Mutations in an antibody Fv against a GIY-YIG nuclease family protein

The starting design is an antibody Fv modelled against a GIY-YIG nuclease family protein from a Bacteroidia bacterium, with loops from both chains resting on the target's strands and nearby loops and helices. All structures and binding effects described here are computed, not measured.

Target sequence: MGWLYILYSKKADRFYIGSTAYPVEQRLRKHLTNHRGYTSRFKDWVIAYKELYGTYNEARKREMELKRSKDR

Starting design: VH: QVQLQESGPGLVAPSQSLSITCTVSGFSLTDYTVNWVRQPPGKGLEWLGMIYPDGDTDYNSALKSRLSISKDNSKSQVFLKMNSLHTDDTARYYCARSQGNVMQYWGQGTTLTVSS VL: DIVLTQSPASLSASVGETVTITCRASGNLLPFLAWYQQKQGKSPQLLVYYITNLADGVPSRFSGSGSGTQYSLKINSLQPEDFGSYYCQHSLVIPWTFGGGTKLEIK

Predicted structure:
Amino acid sequence: MGWLYILYSKKADRFYIGSTAYPVEQRLRKHLTNHRGYTSRFKDWVIAYKELYGTYNEARKREMELKRSKDR
Amino acid sequence: QVQLQESGPGLVAPSQSLSITCTVSGFSLTDYTVNWVRQPPGKGLEWLGMIYPDGDTDYNSALKSRLSISKDNSKSQVFLKMNSLHTDDTARYYCARSQGNVMQYWGQGTTLTVSS
Amino acid sequence: DIVLTQSPASLSASVGETVTITCRASGNLLPFLAWYQQKQGKSPQLLVYYITNLADGVPSRFSGSGSGTQYSLKINSLQPEDFGSYYCQHSLVIPWTFGGGTKLEIK
Repeated sequence: MGWLYILYSKKADRFYIGSTAYPVEQRLRKHLTNHRGYTSRFKDWVIAYKELYGTYNEARKREMELKRSKDR
Repeated sequence: QVQLQESGPGLVAPSQSLSITCTVSGFSLTDYTVNWVRQPPGKGLEWLGMIYPDGDTDYNSALKSRLSISKDNSKSQVFLKMNSLHTDDTARYYCARSQGNVMQYWGQGTTLTVSS
Repeated sequence: DIVLTQSPASLSASVGETVTITCRASGNLLPFLAWYQQKQGKSPQLLVYYITNLADGVPSRFSGSGSGTQYSLKINSLQPEDFGSYYCQHSLVIPWTFGGGTKLEIK
């Protein structure tokens, strides 16, 4: 199973899109403790949305679709 | 009470540059995103771009090469600049405050006419 | 870019009628779909955000619905002040885009 998720930071007024094979709450904790990457700039990320997929690969494909449409 | 008000030159010749100012009150630009949206006469709405609380920007890719959005937090002003104007840029220009990707508060708009 | 296709482009209706305006997206918008009303000569006003949430001060005769790629705005018991243009809008990815609009006129 896999999850597509969206985090929100009120301080940044930004959403972050990701995918994970693990519980989204566990993945959020890693975002909040990581010193690298986009999400490390803020500590107020919360889960705004999550959607379950049959496999991680399906969730990851959806994430890439959303990020590819934003690319450019 | 939240207010936004656009001001601009009104009439500009083709090939010139545009500068429109959005003056805000009732909130801090360090707390909310401000968007620019335009509407040609008799036509629909087109999102141009936005400036986040921290000063980062995103732009409509169709216009990105000609647009610049900036702000002065201490003066409560957001600026839209657009280069290389042509008659298709004739429109009413709005600024709008958003939070969570929702544009709830809009200015009254200001009309720009690009005419040779 | 995500394309929003509104239908109908124009609609005539009488006071007291119920109307539905639809918005079809070229991709799943998740919850990032909003509806705006624009009366002639005025700024757009937010009606609905996140598909179903009414903005402050919007009468309960307005409702939003939908999922996936299909969304609707329903107006029960039309009032004289409801005539004007309506736009759907997404804010999922950059650029944010609007539908082409629906003009609601008095019959």

Numbering is sequential along each chain and follows no antibody scheme. Heavy-chain T33 in CDR-H1 hydrogen-bonds to target D13. In CDR-H2, Y52 lies against target R14, P53 meets target A12 and D13, and D54 and D56 form salt bridges with target R14, with D54 also reaching target R41. In CDR-H3, G100 makes a backbone hydrogen bond to target D13, and N101 rests on target F15.

In light-chain CDR-L1, N28 makes a backbone hydrogen bond to target R62, L30 and P31 lie against target Y49, and F32 meets target F15. In CDR-L3, L92 contacts target L66 and V93 contacts target K70. This design is the initial reference, meaning the best design so far, from which each candidate is made and against which it is judged.

Predicted engagement of the target by the heavy-chain T33→V, light-chain V93→L candidate wanes. Valine resembles threonine in shape but lacks its hydroxyl, so the hydrogen bond to target D13 becomes simple packing, and heavy-chain P53 also loses D13. Light-chain L93 contacts target L66 instead of K70. The missing hydrogen bond is a plausible cause, although the mutations are not separated. Neither is kept.

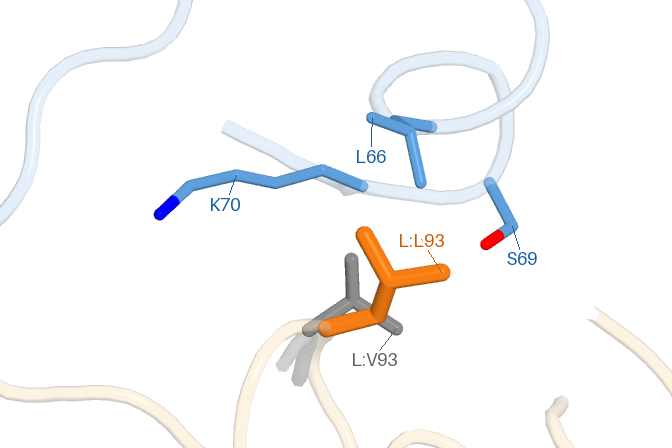
Light-chain V93→L near target L66, S69 and K70, with the old side chain gray, the new one orange and target residues blue. Only one of the repeated predictions is pictured each time, with dashes for its possible hydrogen bonds; only those that persist from model to model count as bonds in the text.

For heavy-chain Y52→V with light-chain N28→G and F32→L, the predicted outcome is essentially no change in affinity. The smaller residues keep their respective target partners, R14, R62 and F15, as the pose shifts. The salt bridge to target R14 passes from heavy-chain D56 to D58, and light-chain L30 leaves target Y49. New contacts from heavy-chain G100 to target Y8 and light-chain L92 to target I6 may compensate. The reference stands.

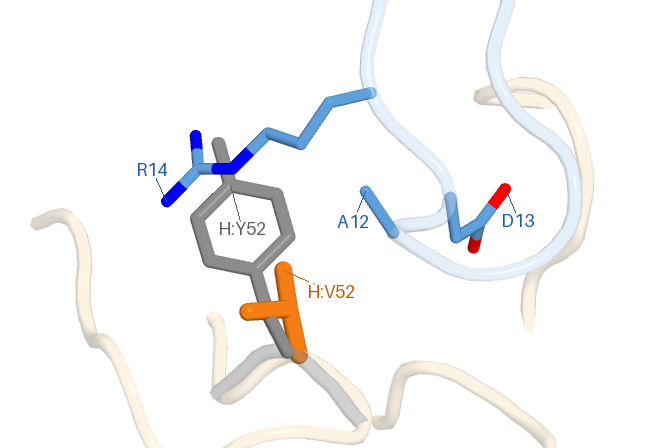
Heavy-chain Y52→V beside target A12, D13 and R14.

Heavy-chain N101→S with light-chain F32→L is predicted to be neutral for binding. The shorter serine gives up packing against target F15 and only grazes it and D13, while light-chain L32 retains F15. Light-chain L92 trades target L66 for I6, F15 and I17, which may offset that loss. The pair is not carried forward.

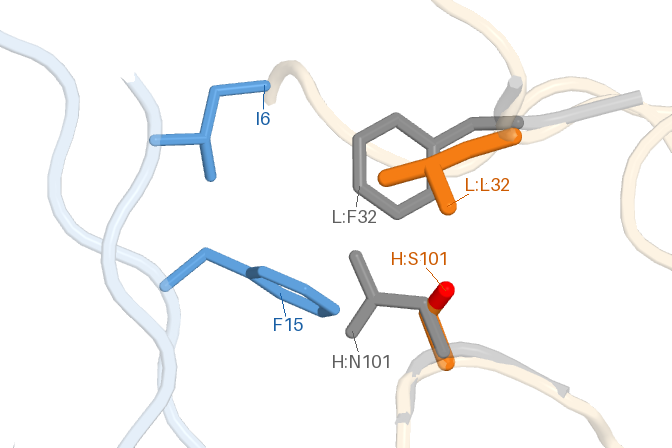
Light-chain F32→L and heavy-chain N101→S with target I6 and F15.

Modelled engagement weakens with heavy-chain N101→D and light-chain L30→I. Both keep their packing, on target F15 and Y49 respectively, and I30 adds a backbone hydrogen bond to target R62. Elsewhere, contacts form with target Y8 and I6, but heavy-chain D54 loses its salt bridge to target R41. That loss, or the cost of pressing a carboxylate against an aromatic ring, may outweigh the gains. The reference is unchanged.

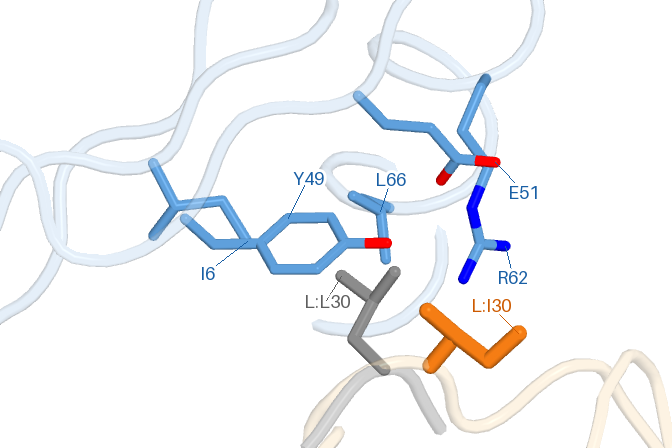
Light-chain L30→I among target I6, Y49, E51, R62 and L66.

For heavy-chain D56→A with light-chain L92→G, computed affinity stays about the same. Alanine cannot form the salt bridge to target R14, glycine gives up target L66, and light-chain L30 loses target Y49. The contacts do not explain why so much is tolerated, though heavy-chain D54 still pairs with R14. Neither mutation is retained.

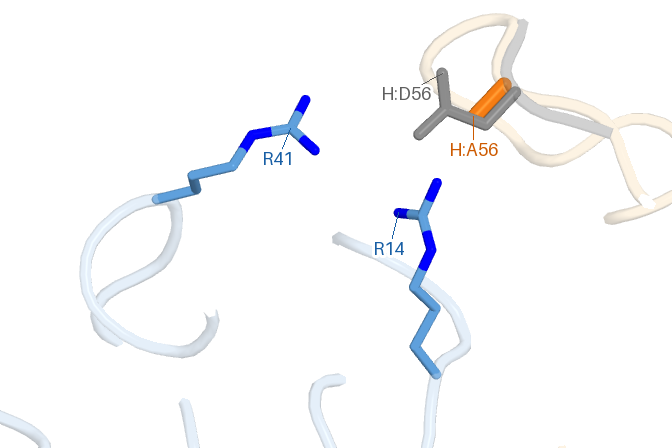
Heavy-chain D56→A near target R14 and R41.

Combining heavy-chain D54→S and G100→D with light-chain F32→L is predicted to be strongly unfavorable for binding. The candidate cannot be placed reliably on the target, so its contacts are unknown. Serine removes the charge that pairs with target R14 and R41, and aspartate adds a negative charge where the reference meets target D13. Either could be responsible, whereas F32→L seems less likely to be, given its presence in neutral candidates. All are discarded.

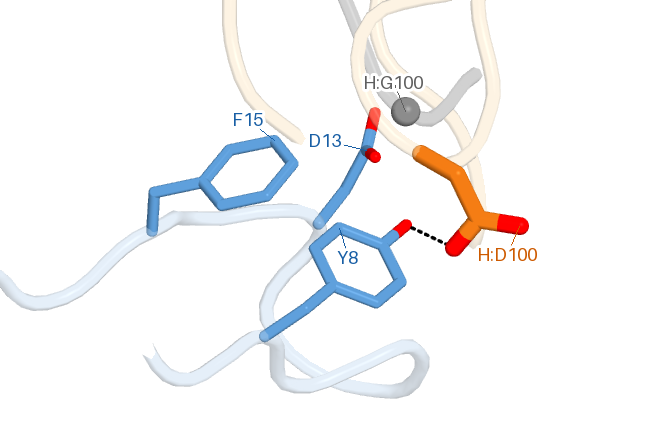
Heavy-chain G100→D with target Y8, D13 and F15.

Predicted engagement by the light-chain L30→V, F32→M candidate intensifies. Position 30 moves from target Y49 to the aliphatic pair I6 and L66, while methionine keeps the contact with target F15. Light-chain L92 gains target I17, and heavy-chain D58 forms a salt bridge with target R72. A compact valine may fit this hydrophobic patch better, but its share cannot be separated from methionine's. This candidate becomes the reference.

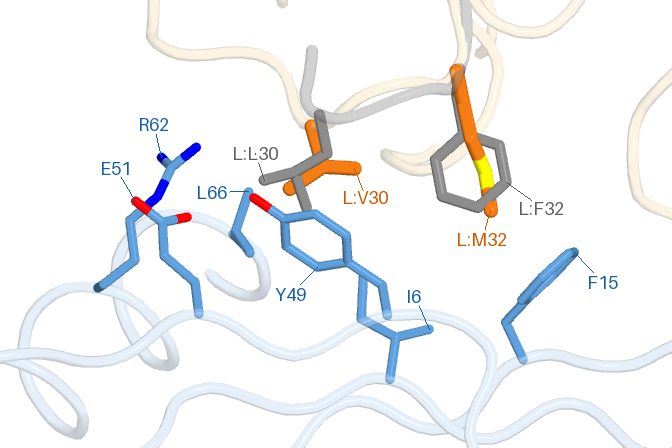
Light-chain L30→V and F32→M with target I6, F15, Y49 and L66.

For heavy-chain G100→R alone, the predicted outcome is no appreciable change in affinity. The backbone hydrogen bond to target D13 survives, and the new side chain lies against target Y8. Light-chain V30 gains target Y49, while heavy-chain D58 loses target R72, so gains and losses may cancel. The reference keeps glycine.

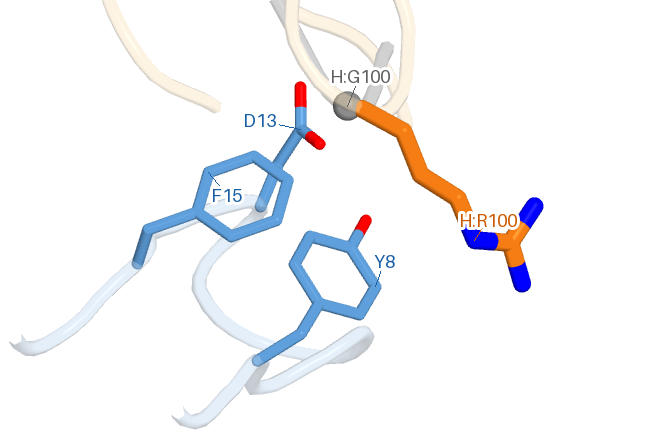
Heavy-chain G100→R beside target Y8, D13 and F15.

Heavy-chain D58→E with G100→Y is computed to be neutral for binding. The longer acid forms its salt bridge with target K70 instead of R72. Tyrosine preserves the backbone bond to target D13 and adds packing against target Y8 and F15. The contacts leave unexplained why this aromatic packing brings no net benefit, and the pair is set aside.

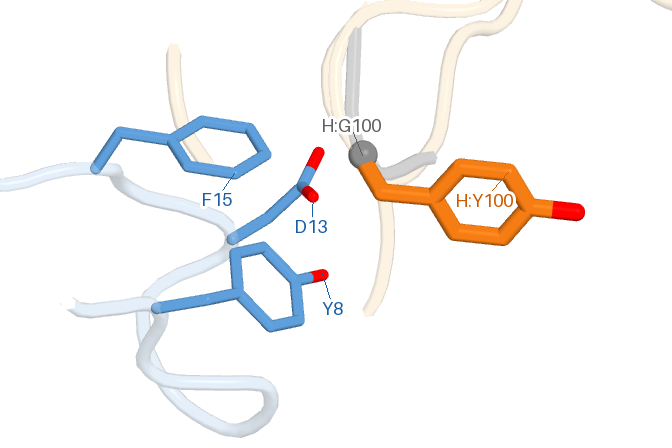
Heavy-chain G100→Y beside target Y8, D13 and F15.

With light-chain P31→F, modelled engagement strengthens. Proline contacts only target Y49, whereas phenylalanine spans Y49 and F15, and light-chain V30 also gains Y49. Heavy-chain D58 loses target R72 and light-chain L92 loses target I17. As the only mutation, P31→F earns the credit, probably because its larger ring covers more of the aromatic surface on the target's strands. It joins the reference.

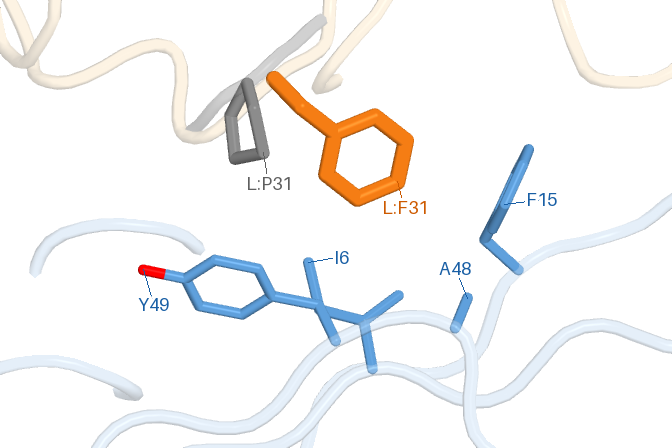
Light-chain P31→F among target I6, F15, A48 and Y49.

For heavy-chain G100→R with light-chain M32→F and I94→E, the predicted outcome is a gain of affinity. Arginine adds packing on target Y8 and F15 while keeping the backbone bond to D13. The restored light-chain F32 holds target F15, which light-chain F31 relinquishes, and light-chain L92 picks up target L66. In CDR-L3, where isoleucine merely brushes target S69, glutamate forms a salt bridge with target K70. Since G100→R alone is neutral in an earlier background, this charge pair is an attractive explanation, but no candidate isolates it. All three mutations enter the reference.

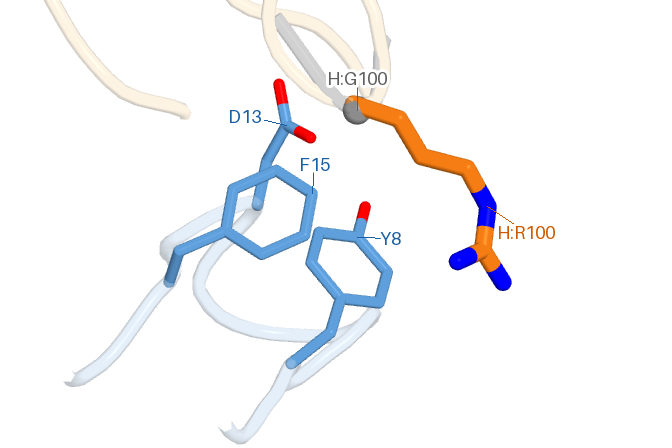
Heavy-chain G100→R with target Y8, D13 and F15.

Heavy-chain R100→K is predicted to be neutral for binding. Lysine reproduces the packing on target Y8 and F15 and the backbone bond to D13, although light-chain L92 loses target L66. Arginine's guanidinium group therefore appears dispensable here, with another long, basic side chain serving as well. Arginine stays.

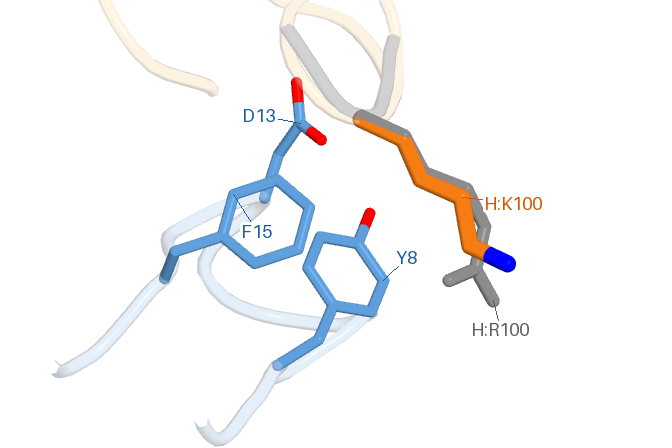
Heavy-chain R100→K beside target Y8, D13 and F15.

Predicted engagement by the heavy-chain R100→V, light-chain P95→R candidate wanes. Valine keeps the contacts with target Y8, F15 and D13. Light-chain R95, replacing a proline with no stable target contact, rests against target K70 and hydrogen-bonds to its backbone, and light-chain F31 regains target F15. These contacts do not account for the decline. Proline may be shaping CDR-L3, or a positive charge near K70 may be costly, though valine cannot be excluded. The reference stands.

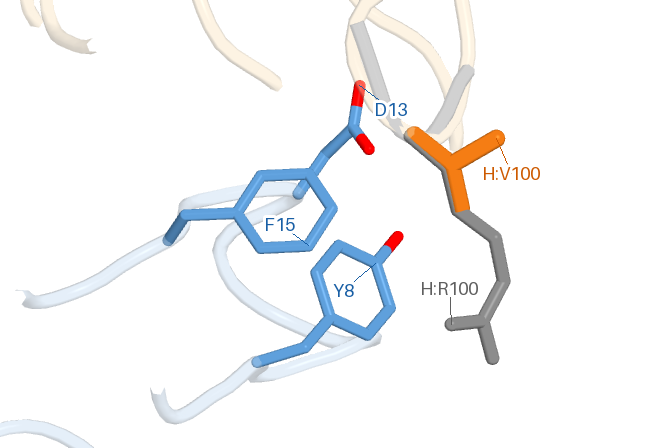
Heavy-chain R100→V beside target Y8, D13 and F15.

For heavy-chain P53→V and D58→Y with light-chain F32→W, the computed outcome is a loss of affinity. Valine only skims target K11, A12 and D13, where proline sits against the latter two. Heavy-chain Y58 adds a hydrogen bond to target R14 from a previously unengaged position. Tryptophan extends beyond target F15 to I6 and I17, while light-chain V30 loses I6. Crowding by the larger ring or looser CDR-H2 packing could be the cause. None is kept.

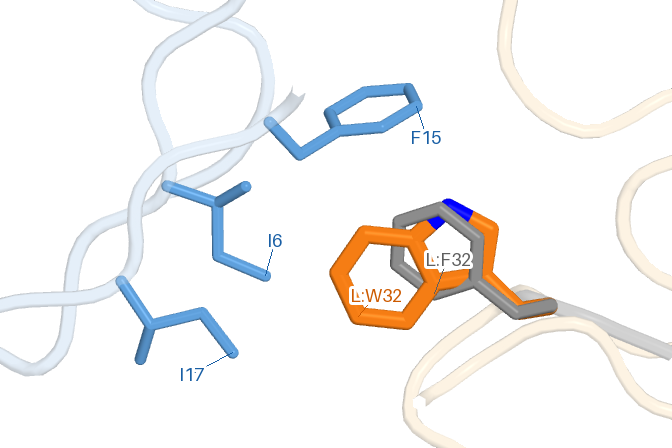
Light-chain F32→W with target I6, F15 and I17.

Heavy-chain P53→R is expected to be neutral for binding. In place of proline's contacts with target A12 and D13, arginine lies along target K11 and D13 and hydrogen-bonds to the backbone of target K10 and K11. The new bonds may only repay the cost of ordering a flexible, positive side chain near lysines. Proline is retained.

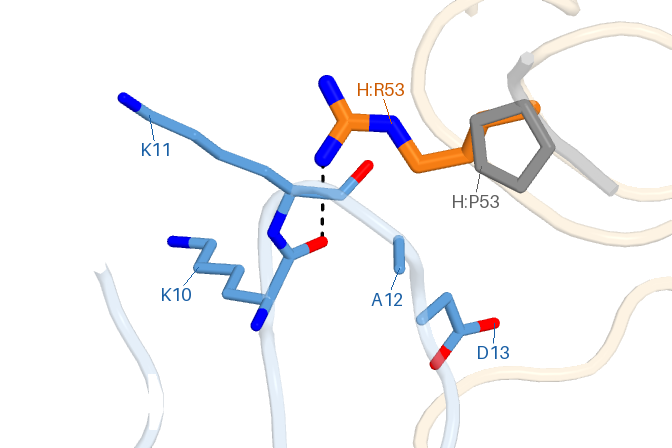
Heavy-chain P53→R near target K10, K11, A12 and D13.

The best design overall carries heavy-chain G100→R and light-chain L30→V, P31→F and I94→E, with light-chain position 32 back at its original phenylalanine. It is predicted to bind far better than the starting design, and its interface is modelled with confidence.

Final design: VH: QVQLQESGPGLVAPSQSLSITCTVSGFSLTDYTVNWVRQPPGKGLEWLGMIYPDGDTDYNSALKSRLSISKDNSKSQVFLKMNSLHTDDTARYYCARSQRNVMQYWGQGTTLTVSS VL: DIVLTQSPASLSASVGETVTITCRASGNLVFFLAWYQQKQGKSPQLLVYYITNLADGVPSRFSGSGSGTQYSLKINSLQPEDFGSYYCQHSLVEPWTFGGGTKLEIK

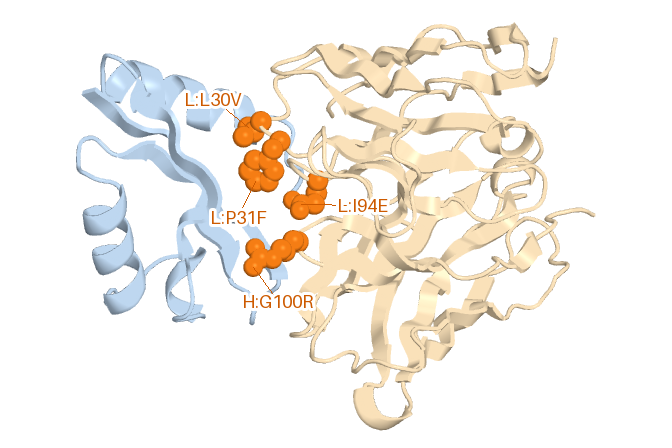
The whole final complex, with the target pale blue, the binder pale orange and side chains that differ from the start as orange spheres.

The predictions favor a binder that covers the target's hydrophobic patch of I6, F15, Y49 and L66 with CDR-L1. The best arrangement found has a compact valine at light-chain 30 and phenylalanines at 31 and 32, with F31 the only gain traced to a single mutation. Leucine and methionine appear tolerated at 32. Around this patch, the favored design sets acids against basic target residues, with heavy-chain D54 and the more dispensable D56 facing R14 and R41, and light-chain E94 facing K70. Target D13 is held by hydrogen bonds from heavy-chain T33 and the backbone at heavy-chain 100, where arginine, lysine or tyrosine can lie against target Y8 and F15 without a demonstrated benefit of its own.

What to avoid is less certain, because every predicted loss involves several mutations. The predictions argue against removing the hydroxyl of heavy-chain T33 or the charge of D54, placing acids at heavy-chain 100 or 101, and repeating the combinations that put tryptophan at light-chain 32 or arginine at light-chain 95. They favor well-fitted hydrophobic packing bordered by complementary charges, and added contacts alone often bring no predicted gain.